# Exploring a minibinder for a Nocardia ANTAR domain protein

A glutamate stands out from a helix of the target, an ANTAR domain-containing protein from Nocardia, putting a negative charge beside a surface of alanine, leucine and valine. A 73-residue minibinder lays its first two helices across this site.

Target sequence, possibly one domain of the protein: MGYTAEQRQGAWLEAIAVVEALRAGDKTLARQVLATSPHPGPALDGVLRLTSVLLHSIPPTQIDSLLTVAYRSAPPPPIPHPPHLP

Starting binder: SVPRRTLRILGRKVERAARGSESVFREQTRHVIRVLKAEYSKRAIRGAMEYFARKAGPRAELFRRVAEAALNA

Every structure and binding effect here comes from computation, not from measurement. Each variant is made from the running best and compared with it.

## Arginine in place of Ile9

Q: Binder Ile9, on helix 1, nestles among target Ala17, Glu20, Ala21 and Leu29. What does arginine do here?

A: It brings a large predicted loss, and no reliable bound structure emerges. This mostly nonpolar patch probably cannot accommodate a long, charged side chain.

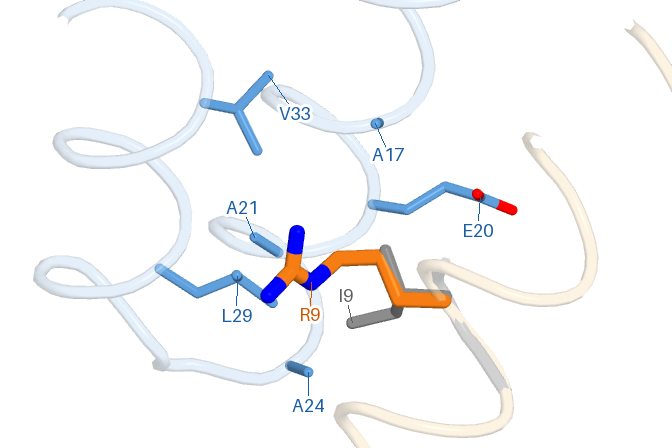
Arginine (orange) in place of binder Ile9 (gray), overlaid on the earlier pose, with target Ala17, Glu20, Ala21 and Leu29 in blue. The close-ups each come from a single predicted structure, whose polar contacts are dashed; only those that persist from model to model count as bonds in the text.

## Leucine in place of Gln28

Q: On helix 2, binder Gln28 touches target Gly10 and hydrogen-bonds to target Glu14. How does leucine compare?

A: Predicted binding is weaker, and the binder's placement becomes uncertain. Leucine's side chain cannot hydrogen-bond, so it may leave the glutamate short of a partner.

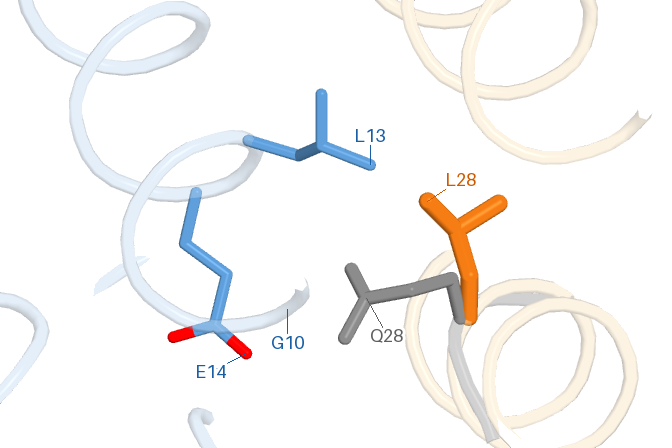
Leucine in place of binder Gln28, near target Gly10, Leu13 and Glu14.

## Phenylalanine in place of His31

Q: Binder His31, on helix 2, contacts target Glu14, Val33, Thr36, Ser37 and Pro38, hydrogen-bonding to Thr36 and nearby backbone. What happens with phenylalanine?

A: The variant comes out behind in the prediction. Its pose is unresolved, but the likely cost is losing histidine's hydrogen-bonding ring nitrogens.

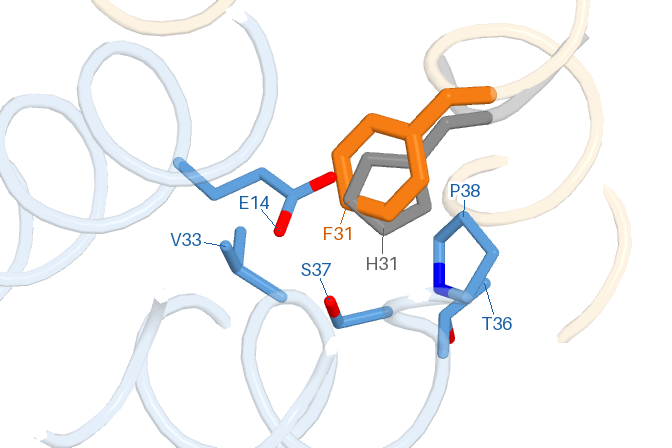
Phenylalanine in place of binder His31, among target Glu14, Val33, Thr36, Ser37 and Pro38.

## Methionine in place of Ile9

Q: Binder Ile9 occupies the patch between target Ala17, Ala21 and Leu29. How does another nonpolar residue, methionine, fare?

A: This is computed to be unfavorable, with no dependable pose. Shape seems to matter alongside hydrophobicity, as methionine is longer and more flexible than isoleucine.

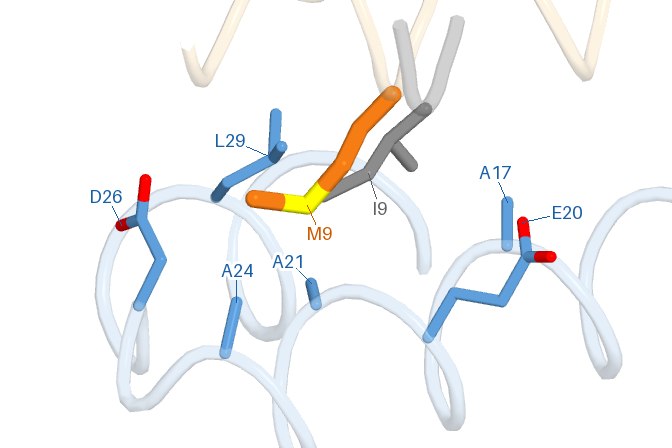
Methionine in place of binder Ile9, near target Ala17, Glu20, Ala21 and Leu29.

## Arginine in place of Gln28

Q: Binder Gln28 donates a hydrogen bond to target Glu14. What if a positively charged arginine takes its place?

A: Predicted binding is much weaker, so the starting design remains the running best. There is no trustworthy pose to inspect, but arginine may be too long for this space despite its complementary charge.

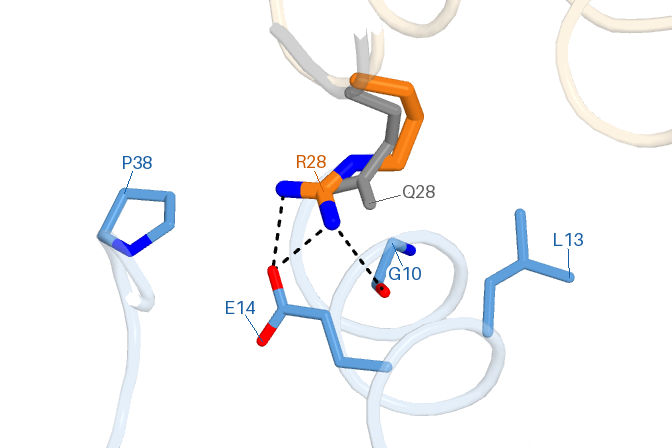
Arginine in place of binder Gln28, near target Gly10, Leu13, Glu14 and Pro38.

## Glutamine in place of Glu39

Q: Binder Glu39, on helix 2, only grazes target Thr28 and Pro82. Does neutral glutamine make a difference?

A: It gives a predicted gain and joins the running best. Glutamine merely brushes target Thr28 and Pro83, so contacts explain little. Removing a negative charge near an acidic site may help.

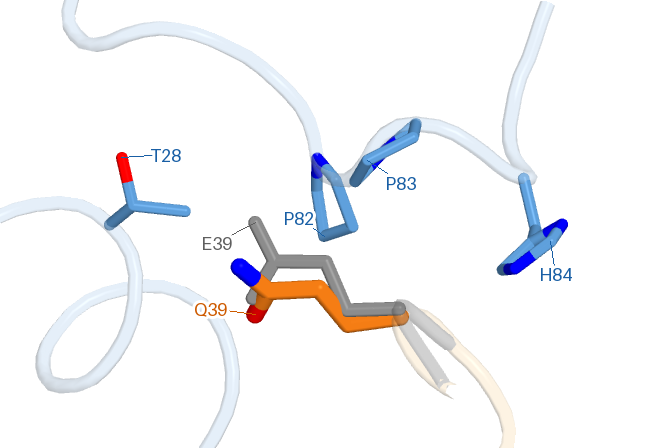
Glutamine in place of binder Glu39, near target Thr28, Pro82, Pro83 and His84.

## Valine in place of Gly20

Q: Binder Gly20 ends helix 1 and makes no lasting contact with the target. What does valine change?

A: The variant comes out ahead in the prediction and becomes the running best. Valine rests against target Gln9, probably extending the interface to a surface glycine cannot cover.

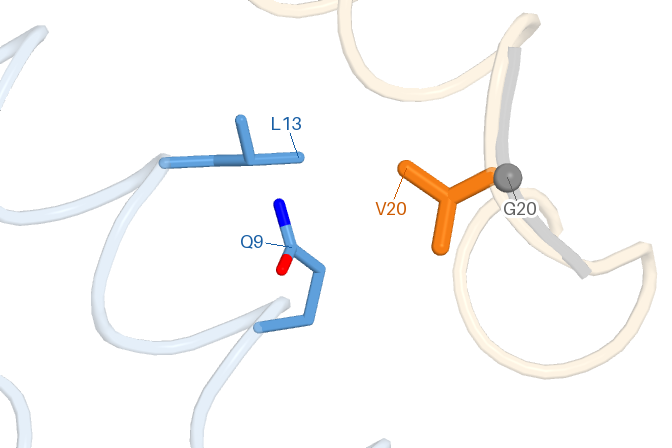
Valine in place of binder Gly20, beside target Gln9 and Leu13.

## Glycine in place of Val20, alanine in place of Arg34

Q: Binder Val20 touches target Gln9, while binder Arg34, on helix 2, lies against target Thr36 and hydrogen-bonds to its backbone. What follows when they become glycine and alanine, respectively?

A: The result is a predicted loss, so both replacements are dropped. Glycine scarcely reaches target Gln9, and alanine touches target Thr36 without the hydrogen bond. Losing valine could account for this, leaving alanine's own effect unknown.

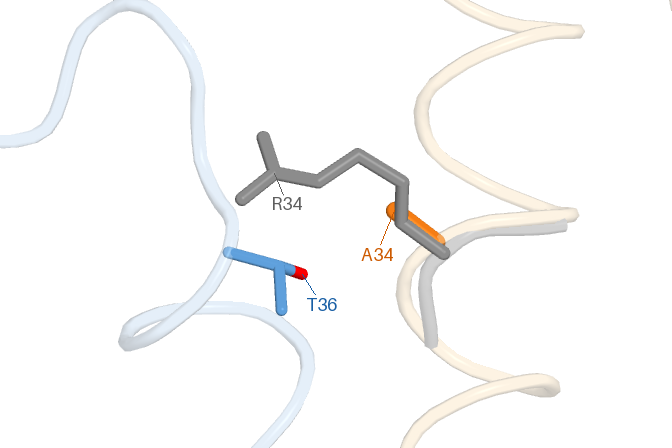
Alanine in place of binder Arg34, beside target Thr36.

## Aspartate in place of Glu27

Q: Binder Glu27, on helix 2, leans on target Pro38 and His39 and hydrogen-bonds to the histidine. How does aspartate, one carbon shorter, compare?

A: It comes out far behind in the prediction. The hydrogen bond survives, as does an unfavorable closeness to target Glu14, but the packing against both loop residues disappears. Glutamate's extra reach appears important.

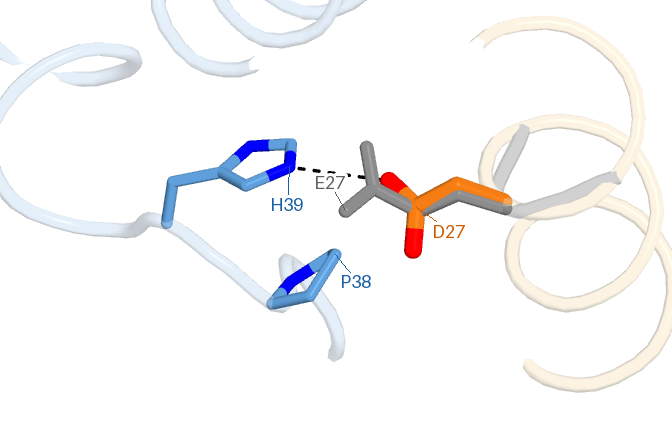
Aspartate in place of binder Glu27, near target Pro38 and His39, with the earlier binder overlaid on the new pose.

## Histidine in place of Arg12

Q: Binder Arg12, on helix 1, forms a salt bridge with target Glu20. What is the effect of histidine?

A: Predicted binding is about the same, and arginine stays. Histidine touches the same glutamate and hydrogen-bonds to it, which plausibly makes up for the salt bridge.

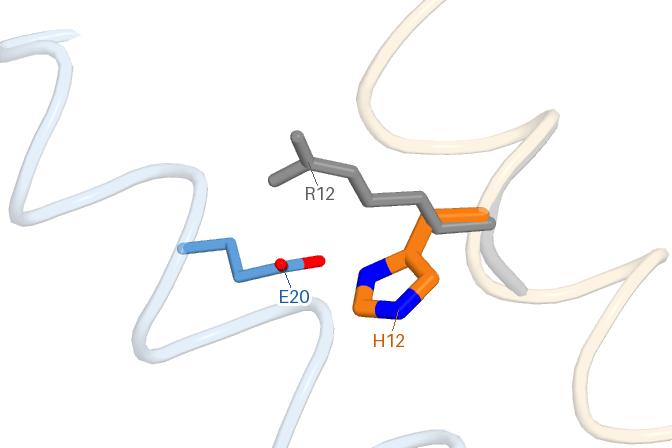
Histidine in place of binder Arg12, beside target Glu20.

## Valine in place of Ala48

Q: Binder Ala48 sits on helix 3, away from the interface. Does the bulkier valine matter?

A: The replacement is computed to be roughly neutral and is not kept. Valine does not reach the target either. A salt bridge appears between binder Arg5 and target Asp26, without evident benefit.

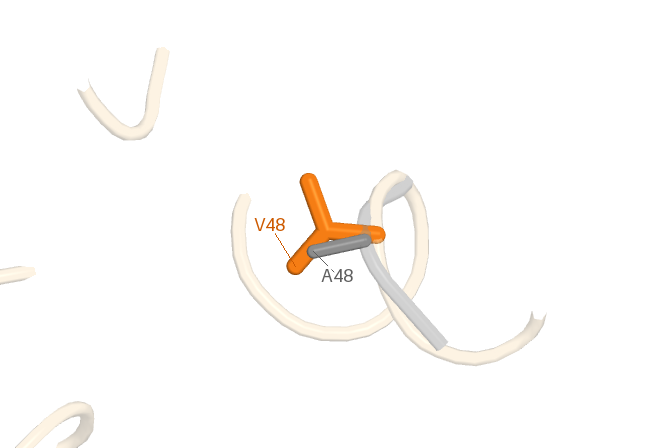
Valine in place of binder Ala48, with no target residue close enough to show.

## Methionine in place of Lys13

Q: Binder Lys13, on helix 1, lies against target Glu14. What comes of an uncharged methionine here?

A: The variant draws level in the prediction, so lysine remains. Methionine touches both Leu13 and Glu14 of the target, while binder Gln28 loses contact with target Gly10. These changes may cancel.

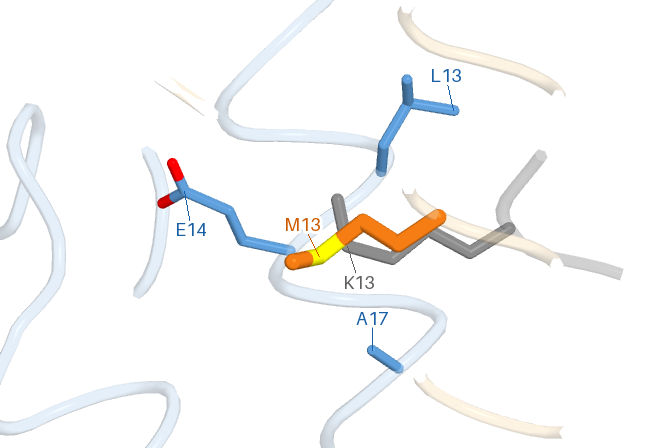
Methionine in place of binder Lys13, near target Leu13, Glu14 and Ala17.

## Isoleucine in place of Leu10

Q: In the running best, binder Leu10 on helix 1 meets target Leu29. How does its isomer, isoleucine, behave?

A: This variant is expected to be a much weaker binder. Neither the isoleucine nor binder Thr6 holds contact with target Leu29. Branching closer to the backbone probably disturbs how the helix sits there.

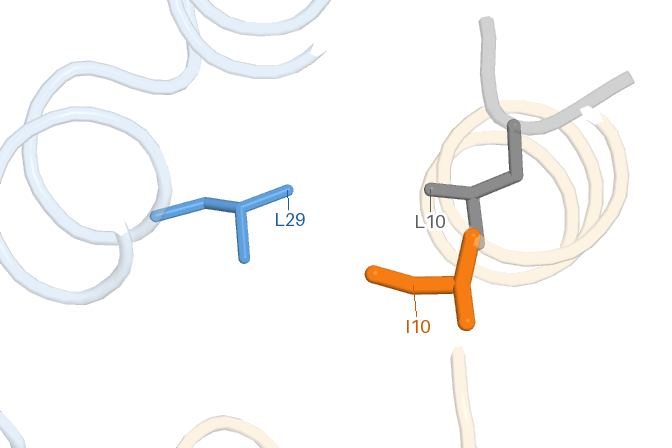
Isoleucine in place of binder Leu10, near target Leu29.

## Glutamate in place of Arg5, leucine in place of Lys13

Q: On helix 1, binder Arg5 touches target Ala24 and hydrogen-bonds to its backbone, while binder Lys13 contacts target Glu14. What do glutamate at the first position and leucine at the second do together?

A: Predicted binding is stronger, and both enter the running best. The glutamate only skims target Ala24, while the leucine settles against the target's own Leu13. That nonpolar pairing may contribute, although methionine reaches the same residue with no predicted gain. Neither replacement is tested alone, so neither can take the credit.

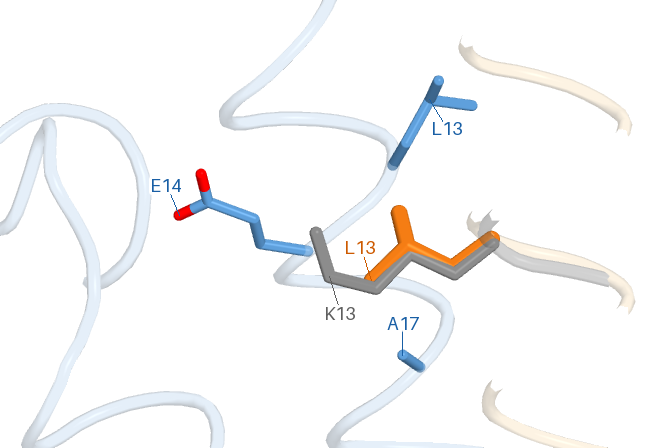
Leucine in place of binder Lys13, near target Leu13, Glu14 and Ala17, with the earlier binder overlaid on the new pose.

## Aspartate in place of Glu61

Q: Binder Glu61, on helix 4, has no consistent partner on the target. What happens when it shortens to aspartate?

A: The replacement is computed to be favorable and is carried forward. Aspartate also stays clear of the target, so any effect is presumably indirect. Elsewhere, binder Arg16 gains a salt bridge with target Glu20, and binder Gln39 shifts from target Pro82 to Thr28.

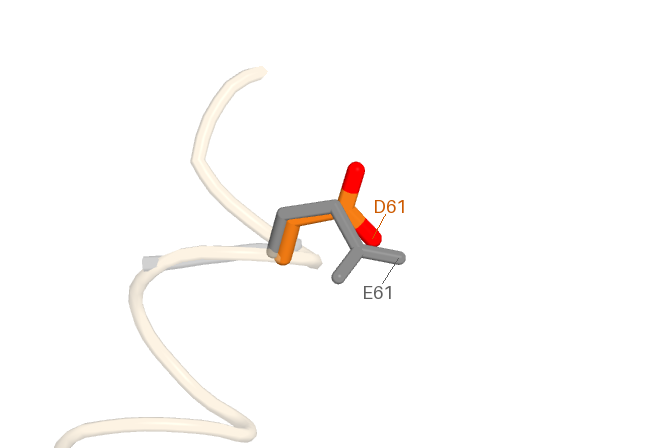
Aspartate in place of binder Glu61, with no target residue close enough to show.

## Glutamate in place of Arg16

Q: Binder Arg16, on helix 1, rests on target Leu13 and pairs with target Glu20. What does reversing its charge with glutamate do?

A: It produces a predicted loss. Contact with target Leu13 persists, but target Glu20 loses its salt bridges to both this position and binder Arg12. Repulsion between the glutamates is a likely cause.

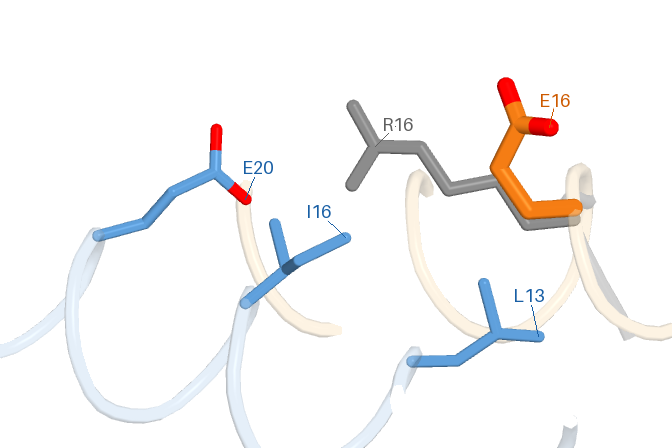
Glutamate in place of binder Arg16, near target Leu13, Ile16 and Glu20.

## Tyrosine in place of Ala38

Q: Binder Ala38, on helix 2, touches target Gln32. How does the much larger tyrosine fare?

A: Predicted binding is essentially unchanged, and alanine stays. Tyrosine reaches target Thr28 as well as Gln32, suggesting that this edge has room for bulk but little use for it.

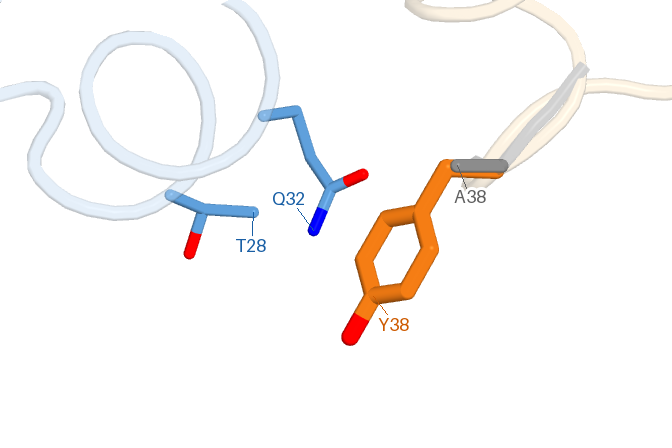
Tyrosine in place of binder Ala38, beside target Thr28 and Gln32.

## Phenylalanine in place of His31, on a different background

Q: Binder His31 now hydrogen-bonds to target Thr36 and the backbone of target Val33 and Ser37. What does phenylalanine do in this setting?

A: The variant is again expected to be a weaker binder, so histidine remains. The new ring touches target Glu14, Val33, Thr36 and Ser37, but loses Pro38 and the hydrogen bonds. Aromatic packing alone seems insufficient.

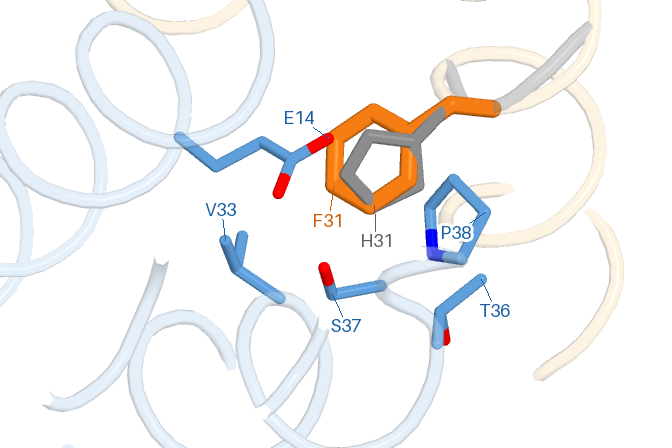
Phenylalanine in place of binder His31, among target Glu14, Val33, Thr36, Ser37 and Pro38, with the earlier binder overlaid on the new pose.

## The overall best design

The best design has glutamate in place of Arg5, leucine in place of Lys13, valine in place of Gly20, glutamine in place of Glu39 and aspartate in place of Glu61. It comes out far ahead of the start in the prediction, with a confidently modelled interface.

Final binder: SVPRETLRILGRLVERAARVSESVFREQTRHVIRVLKAQYSKRAIRGAMEYFARKAGPRADLFRRVAEAALNA

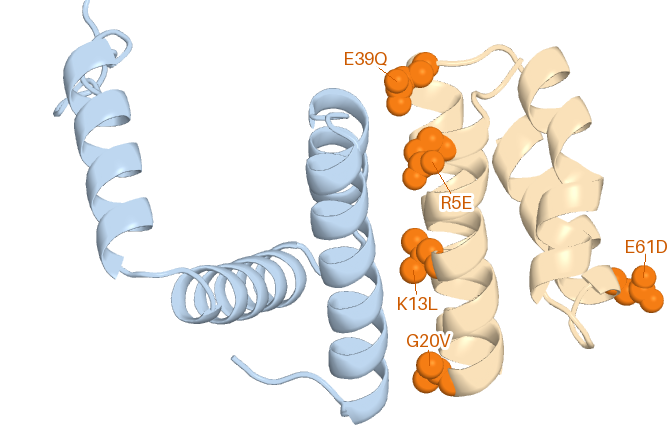
The final complex, with the target pale blue, the binder pale orange and side chains that differ from the start as orange spheres.

## What this target wants from a binder

On binder helix 1, the predictions favor nonpolar side chains of particular shapes: Ile9 against target Ala17, Ala21 and Leu29, Leu10 against target Leu29, and Val20 against target Gln9. Target Glu20 is well served by binder Arg16, with either arginine or histidine at position 12. Binder Glu5 and Leu13 are supported only as a pair.

On helix 2, they favor polar side chains with suitable reach: binder Glu27 for target Pro38 and His39, binder Gln28 for target Glu14, and binder His31 for the hydrogen bonds around target Thr36. At binder position 39, glutamine is preferred to glutamate.

The predictions argue against arginine or methionine at binder position 9, isoleucine at 10, glutamate at 16, aspartate at 27, leucine or arginine at 28, and phenylalanine at 31. At this site, even a close chemical relative can bring a large predicted loss when its length or branching differs.